Interviewer: The target is a DNA-binding MarR family transcriptional regulator from Thermoactinomycetaceae.

Target sequence: MSDSDLVSLLSTSFQTLIDKLHERLSELGFHDIRPVHGYMIKYIALHDGATGIELADHLGITKQAVSKIVDYLEENDYIQRKPHPTDKRGKIVVLTERGRIVMEAKENILNEIEQHLIDNIGAKRLQMIKDDLASVIRKT

Starting minibinder sequence: MSKRILYINALIAINYLRNQIEAYKDEDSPEAKEYVEKLTKIIDKLKDLIKDKDFDSDELFDLIEEGYDIIDEFNDQ

Modelled complex:
């Protein structure tokens, strides 16, 4: 059966890339972090910290569920809780050095994967694919 | 919004569980057979839950975590 239709190609590509990313992170010693936890860490990195409410809204789960993830990631030294800079009763979650290192490692691995694609099909063609996919997503 | 992130992560989890099932499906040990059965049940539950566009986000998240817990417990031996 042909797996060359667009949906199958996108699905297989996604699975292949996710498997490669996970394998490379595990080789570097980052096997105590799950993909859904990675979305939380990415949010914290992009916003230079986040409250529990912001994380809960981002992930679509309760603040209590967020607290459990934060406890796990803090125990494993990926994040830490600090007093909120402008609300003395609030707390903000920030990345530790290890949290920044794992995000840097993830970014480097993704860049290596992209460079491999560039080597195979060229930078211009890859950019066109990215632009077209972004256009389709924005219209839906 | 947030349901889109959880939906994507459910697909990622299904992929991981399938990879684990594929790796152990032919092993004869009772431990491997139980492992494959547990993972298969989680995949079935994940697929059923995400069929409903109004799936319960906390339930989906908990099920994703359960799948990874099973993987971690098996590999931690």
């Amino acid at each position: 059966m042909s797996d060359s239709d667009l949906v199958s190609l996108l699905s297989t590509s996604f699975q292949t890339l996710i498997d490669k990313l996970h394998e490379r992170l595990s080789e570097l010693g980052f096997h105590d972090i799950r993909p859904v936890h990675g979305y939380m860490i990415k949010y914290i990195a992009l916003h230079d910290g986040a409250t529990g409410i912001e994380l809960a809204d981002h992930l679509g789960i309760t603040k209590q569920a967020v607290s459990k993830i934060v406890d796990y990631l803090e125990e494993n030294d990926y994040i830490q809780r600090k007093p909120h800079p402008t609300d003395k009763r609030g707390k903000i979650v920030v990345l530790t050095e290890r949290g920044r290192i794992v995000m840097e490692a993830k970014e480097n691995i993704l860049n290596e994967i992209e460079q491999h694609l560039i080597d195979n099909i060229g930078a211009k063609r890859l950019q066109m694919i990215k632009d077209d996919l972004a256009s389709v997503i924005r219209k839906t | 919004m947030s349901k889109r992130i959880l939906y994507i992560n459910a697909l990622i989890a299904i992929n991981y569980l399938r990879n684990q099932i594929e790796a152990y499906k032919d092993e004869d040990s009772p431990e491997a057979k139980e492992y494959v059965e547990k993972l298969t049940k989680i995949i079935d539950k994940l697929k059923d839950l995400i069929k409903d566009k109004d799936f319960d986000s906390d339930e989906l998240f908990d099920l994703i975590e359960e799948g990874y817990d099973i993987i971690d417990e098996f590999n931690d031996q």

Designer: All structures and binding changes here are computed predictions, not laboratory measurements.

Interviewer: Is predicted binding diminished by the binder mutation Asn9Leu?

Designer: Yes, greatly. Asn9, in helix 1, lies against the target's Val36 and Tyr39 and hydrogen-bonds to the Val36 backbone. With leucine, no reliable complex emerges. It is similar in size but cannot form that bond, which probably helps position the helix.

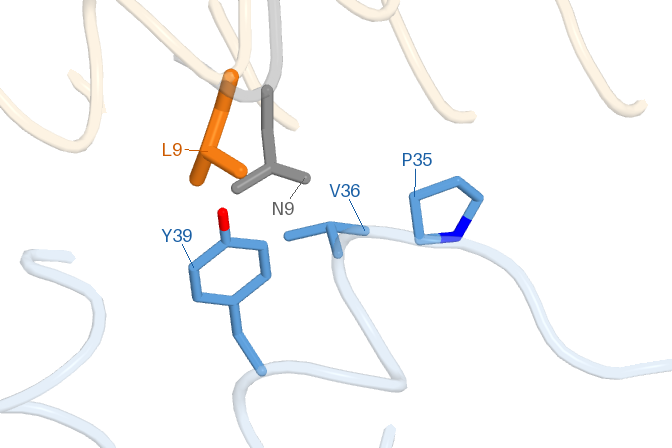
Asn9Leu overlaid on the earlier pose, with the old side chain gray, the new one orange, and target Pro35, Val36 and Tyr39 blue. The close-ups each come from a single predicted structure, whose polar contacts are dashed; the text follows the consensus of the predictions, so the two can differ.

Interviewer: With Asp72Tyr, does the modelled binder become less sticky?

Designer: Yes, less sticky. Asp72, in helix 3, forms a salt bridge with the target's Arg34. Tyrosine removes the negative charge, a likely reason the binder's placement becomes uncertain.

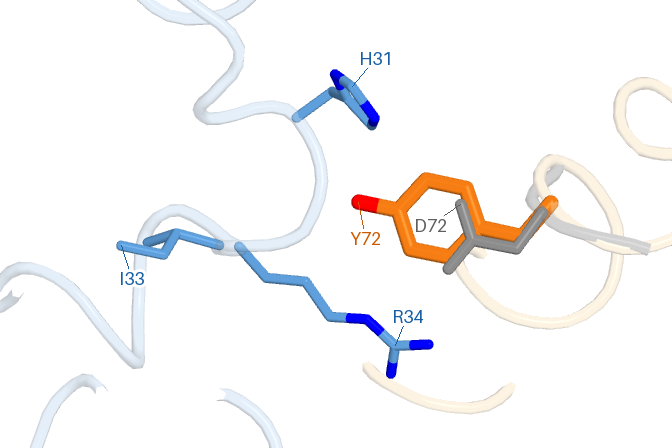
Asp72Tyr near target His31, Ile33 and Arg34.

Interviewer: Should I expect Met1Ser to leave binding intact, or change it?

Designer: Expect a change for the better, and this candidate becomes the working design. Neither residue at the binder's tip holds steadily to the target. Binder Leu6 also loosens from target Ile61, and binder Ser57 loses its hydrogen bond to the target's Gly60 backbone, so the contacts don't explain the gain.

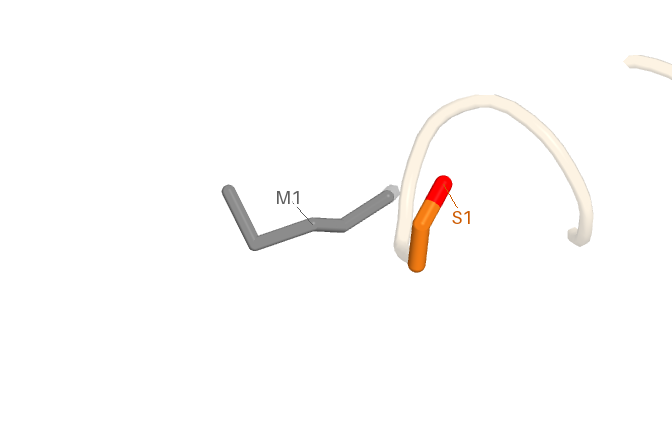
Met1Ser, with no target residue close enough to draw.

Interviewer: What's the predicted verdict on Ile5Pro?

Designer: Unfavorable: weaker binding. Ile5, in helix 1, rests on the target's Tyr39 and His58, while proline keeps only Tyr39. Binder Ser2 and Leu11 lose contacts too, though Ser57 and Asp58 gain some. Proline lacks a backbone amide hydrogen and may distort the start of the helix.

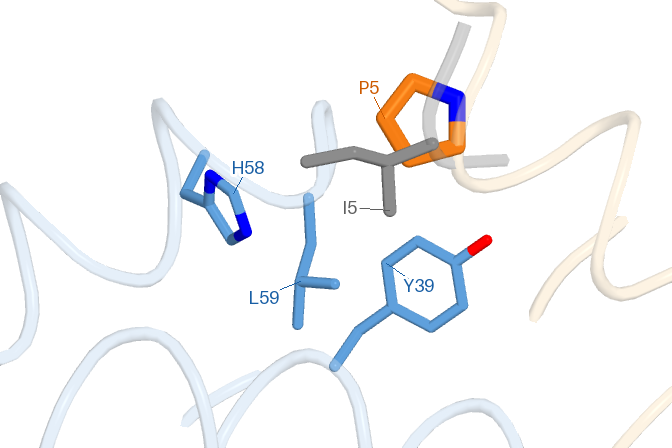
Ile5Pro beside target Tyr39, His58 and Leu59.

Interviewer: Is computed binding diminished in the candidate combining Ile12Val and Asp69Glu?

Designer: Yes, sharply, with no dependable binding arrangement. Binder Ile12 sits against the target's nonpolar Phe14, Ile18 and Pro35, and binder Asp69 pairs with target Arg34. Valine could underfill that patch, or the longer glutamate could misplace the charge. This candidate can't separate the two.

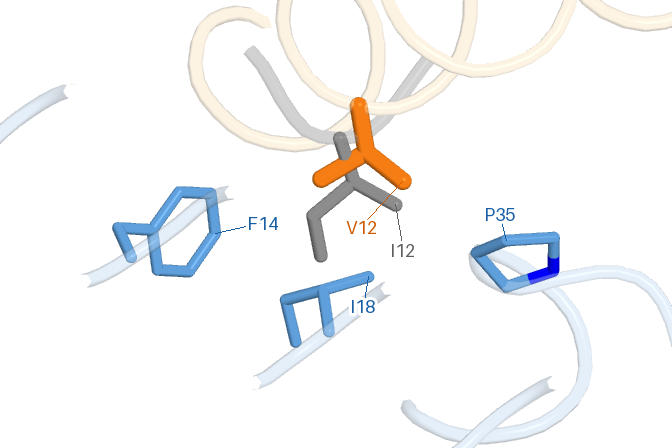
Ile12Val with target Phe14, Ile18 and Pro35.

Interviewer: Does Glu65Arg make the binder less sticky in the prediction?

Designer: Yes, far less. Glu65, in helix 3, forms another salt bridge to target Arg34. Arginine puts a positive charge beside a positive charge, presumably trading attraction for repulsion, and the binder finds no convincing position.

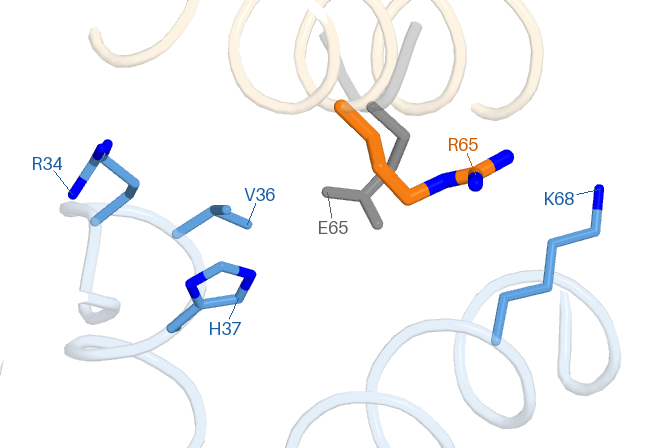
Glu65Arg near target Arg34, Val36, His37 and Lys68.

Interviewer: Should I expect Phe61Tyr with Tyr68Asn to preserve binding, or change it?

Designer: Change it, much for the worse, and the modelled complex becomes unreliable. Binder Phe61 nestles among the target's Val36, Ile61, Ala65 and Ile69, where an added hydroxyl may be unwelcome. Binder Tyr68 covers target Arg34 and Pro35 with a ring that asparagine lacks. Either mutation, or both, could be responsible.

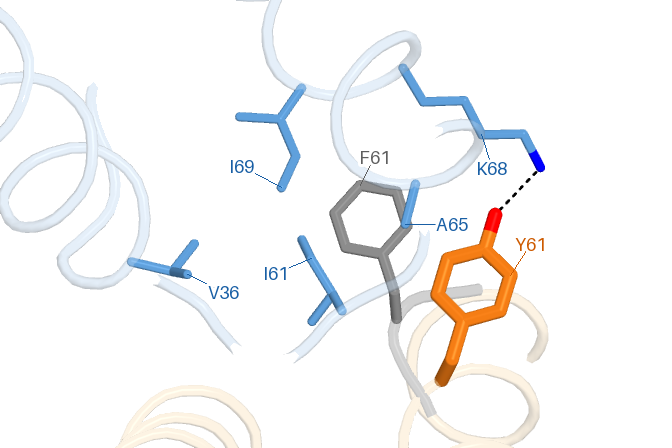
Phe61Tyr among target Val36, Ile61, Ala65, Lys68 and Ile69.

Interviewer: What's the computed verdict on Asn75Lys?

Designer: Indifferent: no real change. This position near the end of helix 3 has no lasting target contact with either side chain. The working design keeps asparagine.

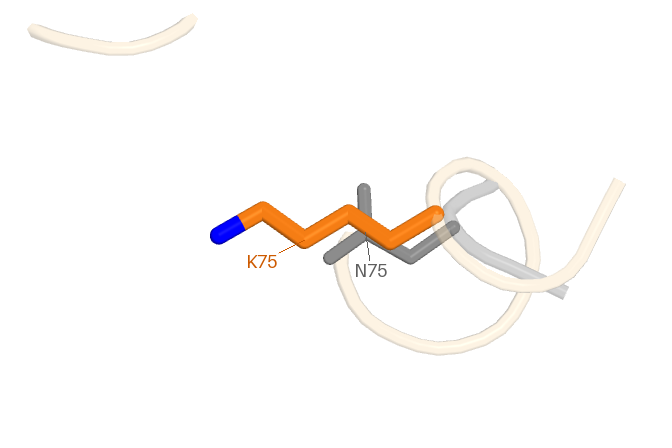
Asn75Lys, with no target residue in drawing range.

Interviewer: Is predicted binding diminished by Asp69Leu?

Designer: Yes, severely. Leucine cannot replace the binder aspartate's salt bridge to target Arg34, and no trustworthy pose remains. Position 69 evidently matters by itself, although that doesn't show whether glutamate caused the earlier loss.

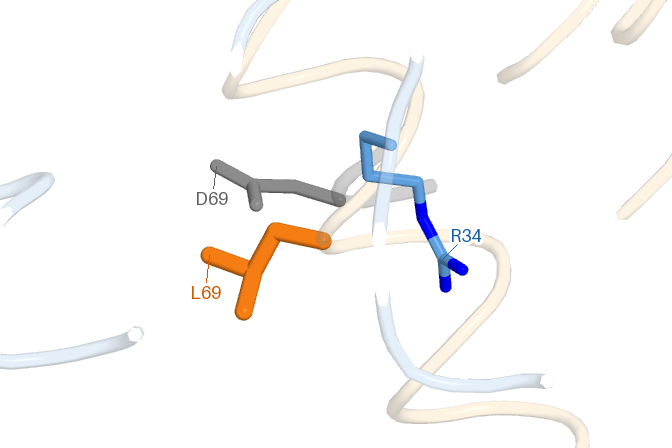
Asp69Leu beside target Arg34.

Interviewer: With Glu65Ala, is the binder expected to become less sticky?

Designer: Yes, much less, again without a well-defined complex. Alanine removes the salt bridge to target Arg34 without introducing a positive charge. So repulsion isn't needed to explain the arginine result: losing the binder's glutamate seems to be enough.

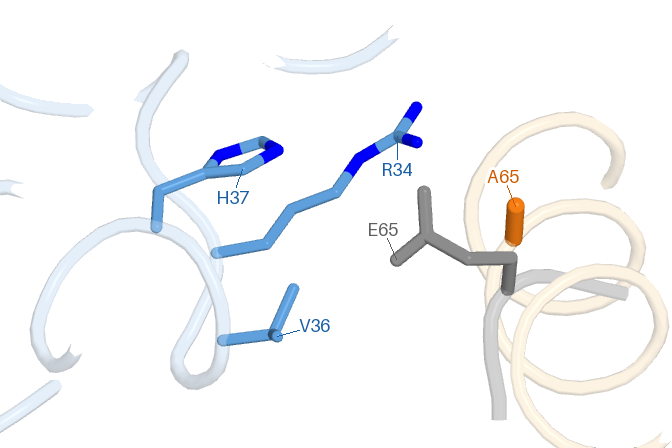
Glu65Ala near target Arg34, Val36 and His37.

Interviewer: Should I expect Ile5Arg to leave binding intact, or change it?

Designer: Expect it to stay intact, so the working design keeps isoleucine. Arginine touches target Tyr39 but lets go of His58, while binder Asp58 gains contacts with target Ile61 and Thr62. Proline gives up His58 too, which suggests its penalty has another source, perhaps the backbone. Arginine suits a helix well.

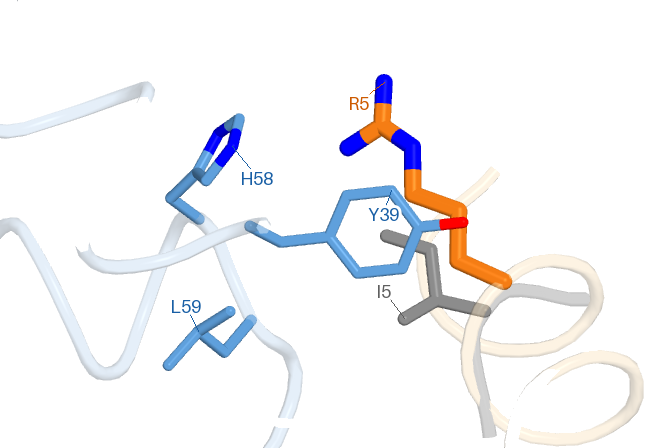
Ile5Arg beside target Tyr39, His58 and Leu59.

Interviewer: What's the predicted verdict on Asn9Phe with Lys25Glu?

Designer: Unfavorable: weaker binding. Binder Phe9 touches the target's Pro35, Val36 and Tyr39 but cannot hydrogen-bond to the Val36 backbone, and binder Ile5 slips off target His58. Binder position 25, in a loop, makes no stable contact either way. The missing bond is a plausible cause, as with leucine, but the mutations aren't separated here.

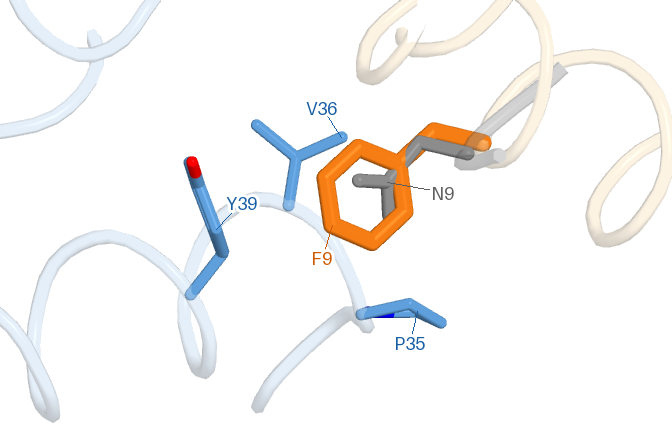
Asn9Phe with target Pro35, Val36 and Tyr39.

Interviewer: Is modelled binding diminished by Leu6Met with Ser57Thr?

Designer: No, it is enhanced, and both enter the working design. Binder Leu6 and Ser57 only graze the target around Gly60. Flexible Met6 now reaches target Val36 and Leu59. Thr57, in helix 3, rests against target Gly60 and hydrogen-bonds to its backbone, and binder Asp58 meets target Ile61. A closer fit probably helps, though neither mutation can take sole credit.

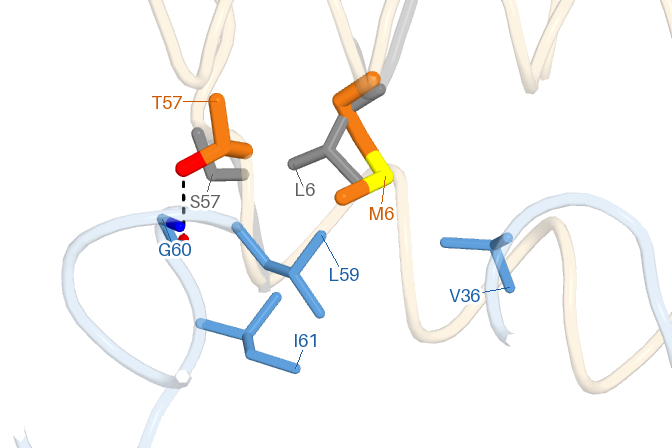
Leu6Met and Ser57Thr around target Val36, Leu59, Gly60 and Ile61.

Interviewer: Do Ile5Pro and Tyr16Gly together make the modelled binder less sticky?

Designer: Yes, less sticky. Binder Pro5 exchanges target His58 for Leu59 while keeping Tyr39. Binder Tyr16 lies against the target's Ile18, His22 and Pro35, and glycine gives up all of that. Both replacements tend to destabilize helices, but proline is already unfavorable alone, so glycine's share is unclear.

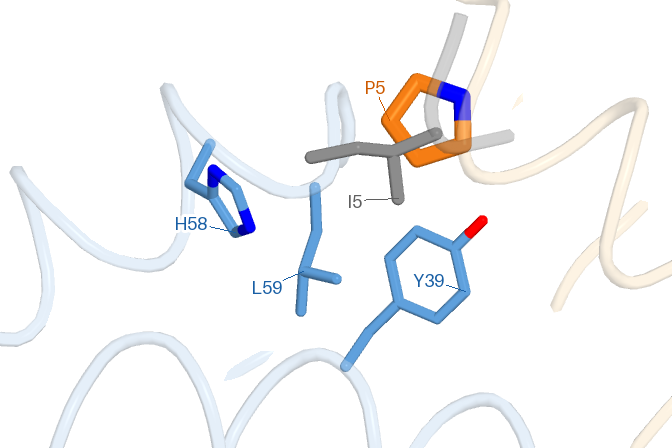
Ile5Pro near target Tyr39, His58 and Leu59.

Interviewer: Should I expect Leu60Ala to preserve binding, or change it?

Designer: Expect it to be preserved. Neither side chain at this helix 3 position consistently engages the target. Binder Met6 loses touch with target Leu59 at no apparent cost. The working design keeps Leu60.

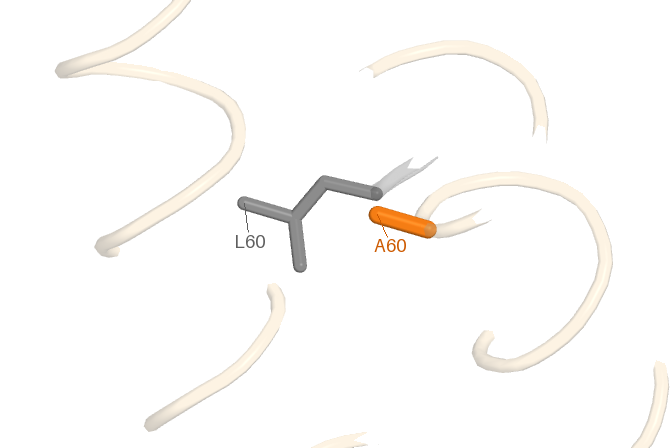
Leu60Ala, with no target residue near enough to show.

Interviewer: What's the computed verdict on Phe61Leu?

Designer: Favorable: stronger binding, and it joins the working design. Binder Leu61 keeps the target's Val36 and Ile69 but gives up Ile61 and Ala65. Binder Met6 now meets target Ile61, binder Ile5 reaches target Leu59, and binder Asp58 hydrogen-bonds to the target's Thr62 side chain, while some other contacts fade. A smaller nonpolar residue may let its neighbors settle better.

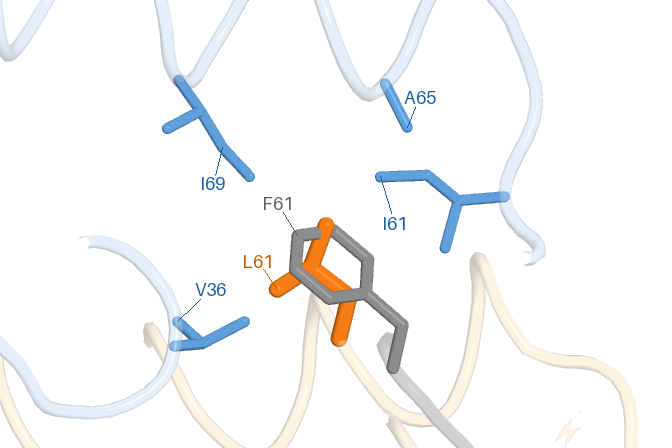
Phe61Leu among target Val36, Ile61, Ala65 and Ile69.

Interviewer: Is predicted binding diminished by Ile5Pro in this working design?

Designer: Yes, diminished. Binder Ile5 now touches the target's Tyr39, His58 and Leu59, and proline drops His58. Since arginine tolerates that loss in an earlier design, a disturbed helix remains the likelier explanation.

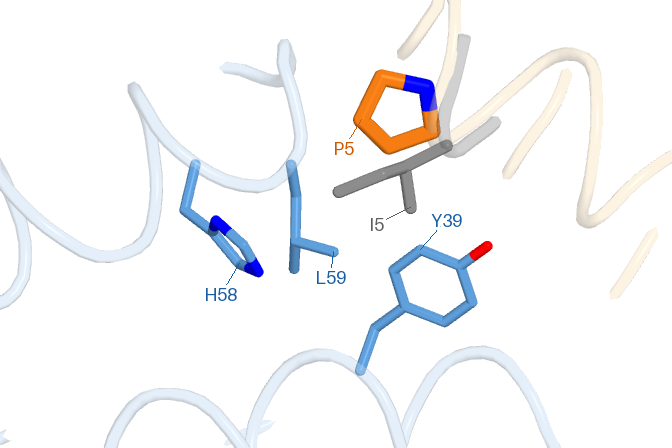
Ile5Pro with target Tyr39, His58 and Leu59.

Interviewer: With Ile43Val, is the binder expected to become less sticky?

Designer: No, about equally sticky. Position 43 is in helix 2 and has no regular contact with the target before or after losing a methyl group. Isoleucine stays.

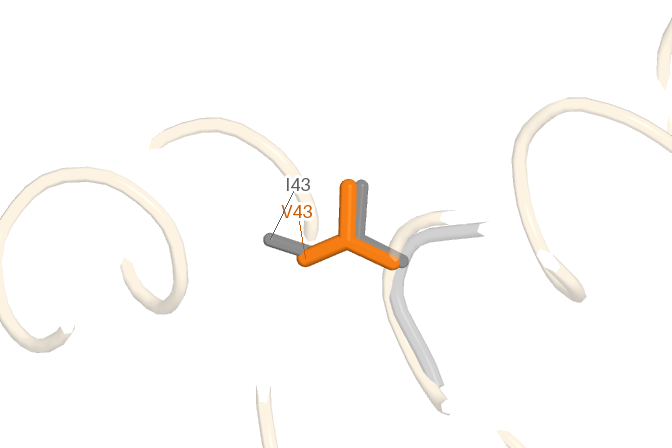
Ile43Val, with no target residue close enough to draw.

Interviewer: Should I expect Tyr68Trp to leave binding intact, or change it?

Designer: Expect it to stay intact. Tryptophan keeps tyrosine's contacts with target Arg34 and Pro35 and extends to His22, while binder Glu65 leans on target His37. Either ring appears to serve, and the added contacts bring no clear gain, so tyrosine stays.

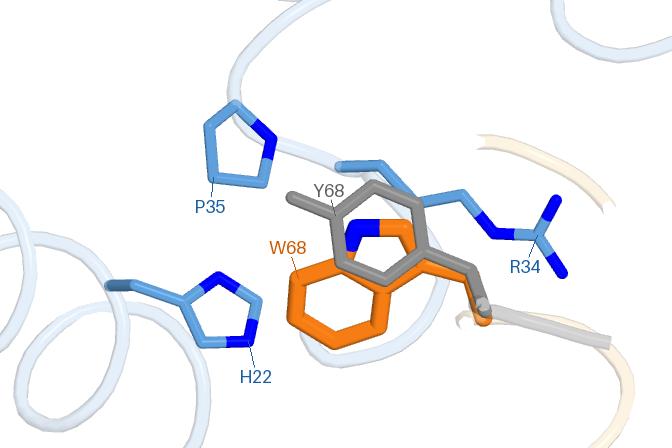
Tyr68Trp beside target His22, Arg34 and Pro35.

Interviewer: Which design comes out best overall?

Designer: The one carrying Met1Ser, Leu6Met, Ser57Thr and Phe61Leu. It has a confidently modelled interface and is predicted to bind far better than the start.

Final sequence: SSKRIMYINALIAINYLRNQIEAYKDEDSPEAKEYVEKLTKIIDKLKDLIKDKDFDTDELLDLIEEGYDIIDEFNDQ

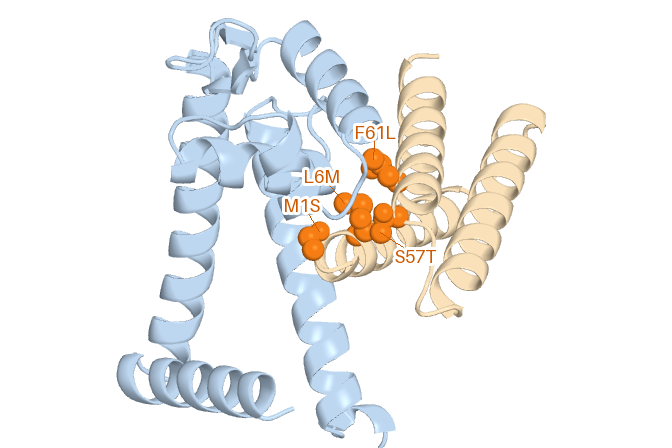
The whole final complex, with the target pale blue, the binder pale orange, and side chains that differ from the start as orange spheres.

Interviewer: What does this target want from a binder?

Designer: The predictions favor acidic side chains around the target's Arg34, supplied by binder Glu65, Asp69 and Asp72, with an aromatic ring at 68 alongside. They also favor polar partners for the target's backbone: binder Asn9 for Val36, Thr57 for Gly60 and Asp58 for Thr62. Binder Asn15 and Asn19 hydrogen-bond to target Asp19, though no candidate tests them.

Nonpolar side chains complete the modelled fit: binder Ile12 against target Phe14 and Pro35, Met6 against target Val36 and Ile61, and leucine in preference to phenylalanine at binder position 61. Binder position 5 accepts isoleucine or arginine against target Tyr39.

The predictions argue against proline at 5, hydrophobic replacements for Asn9, and removing any of the acids facing target Arg34.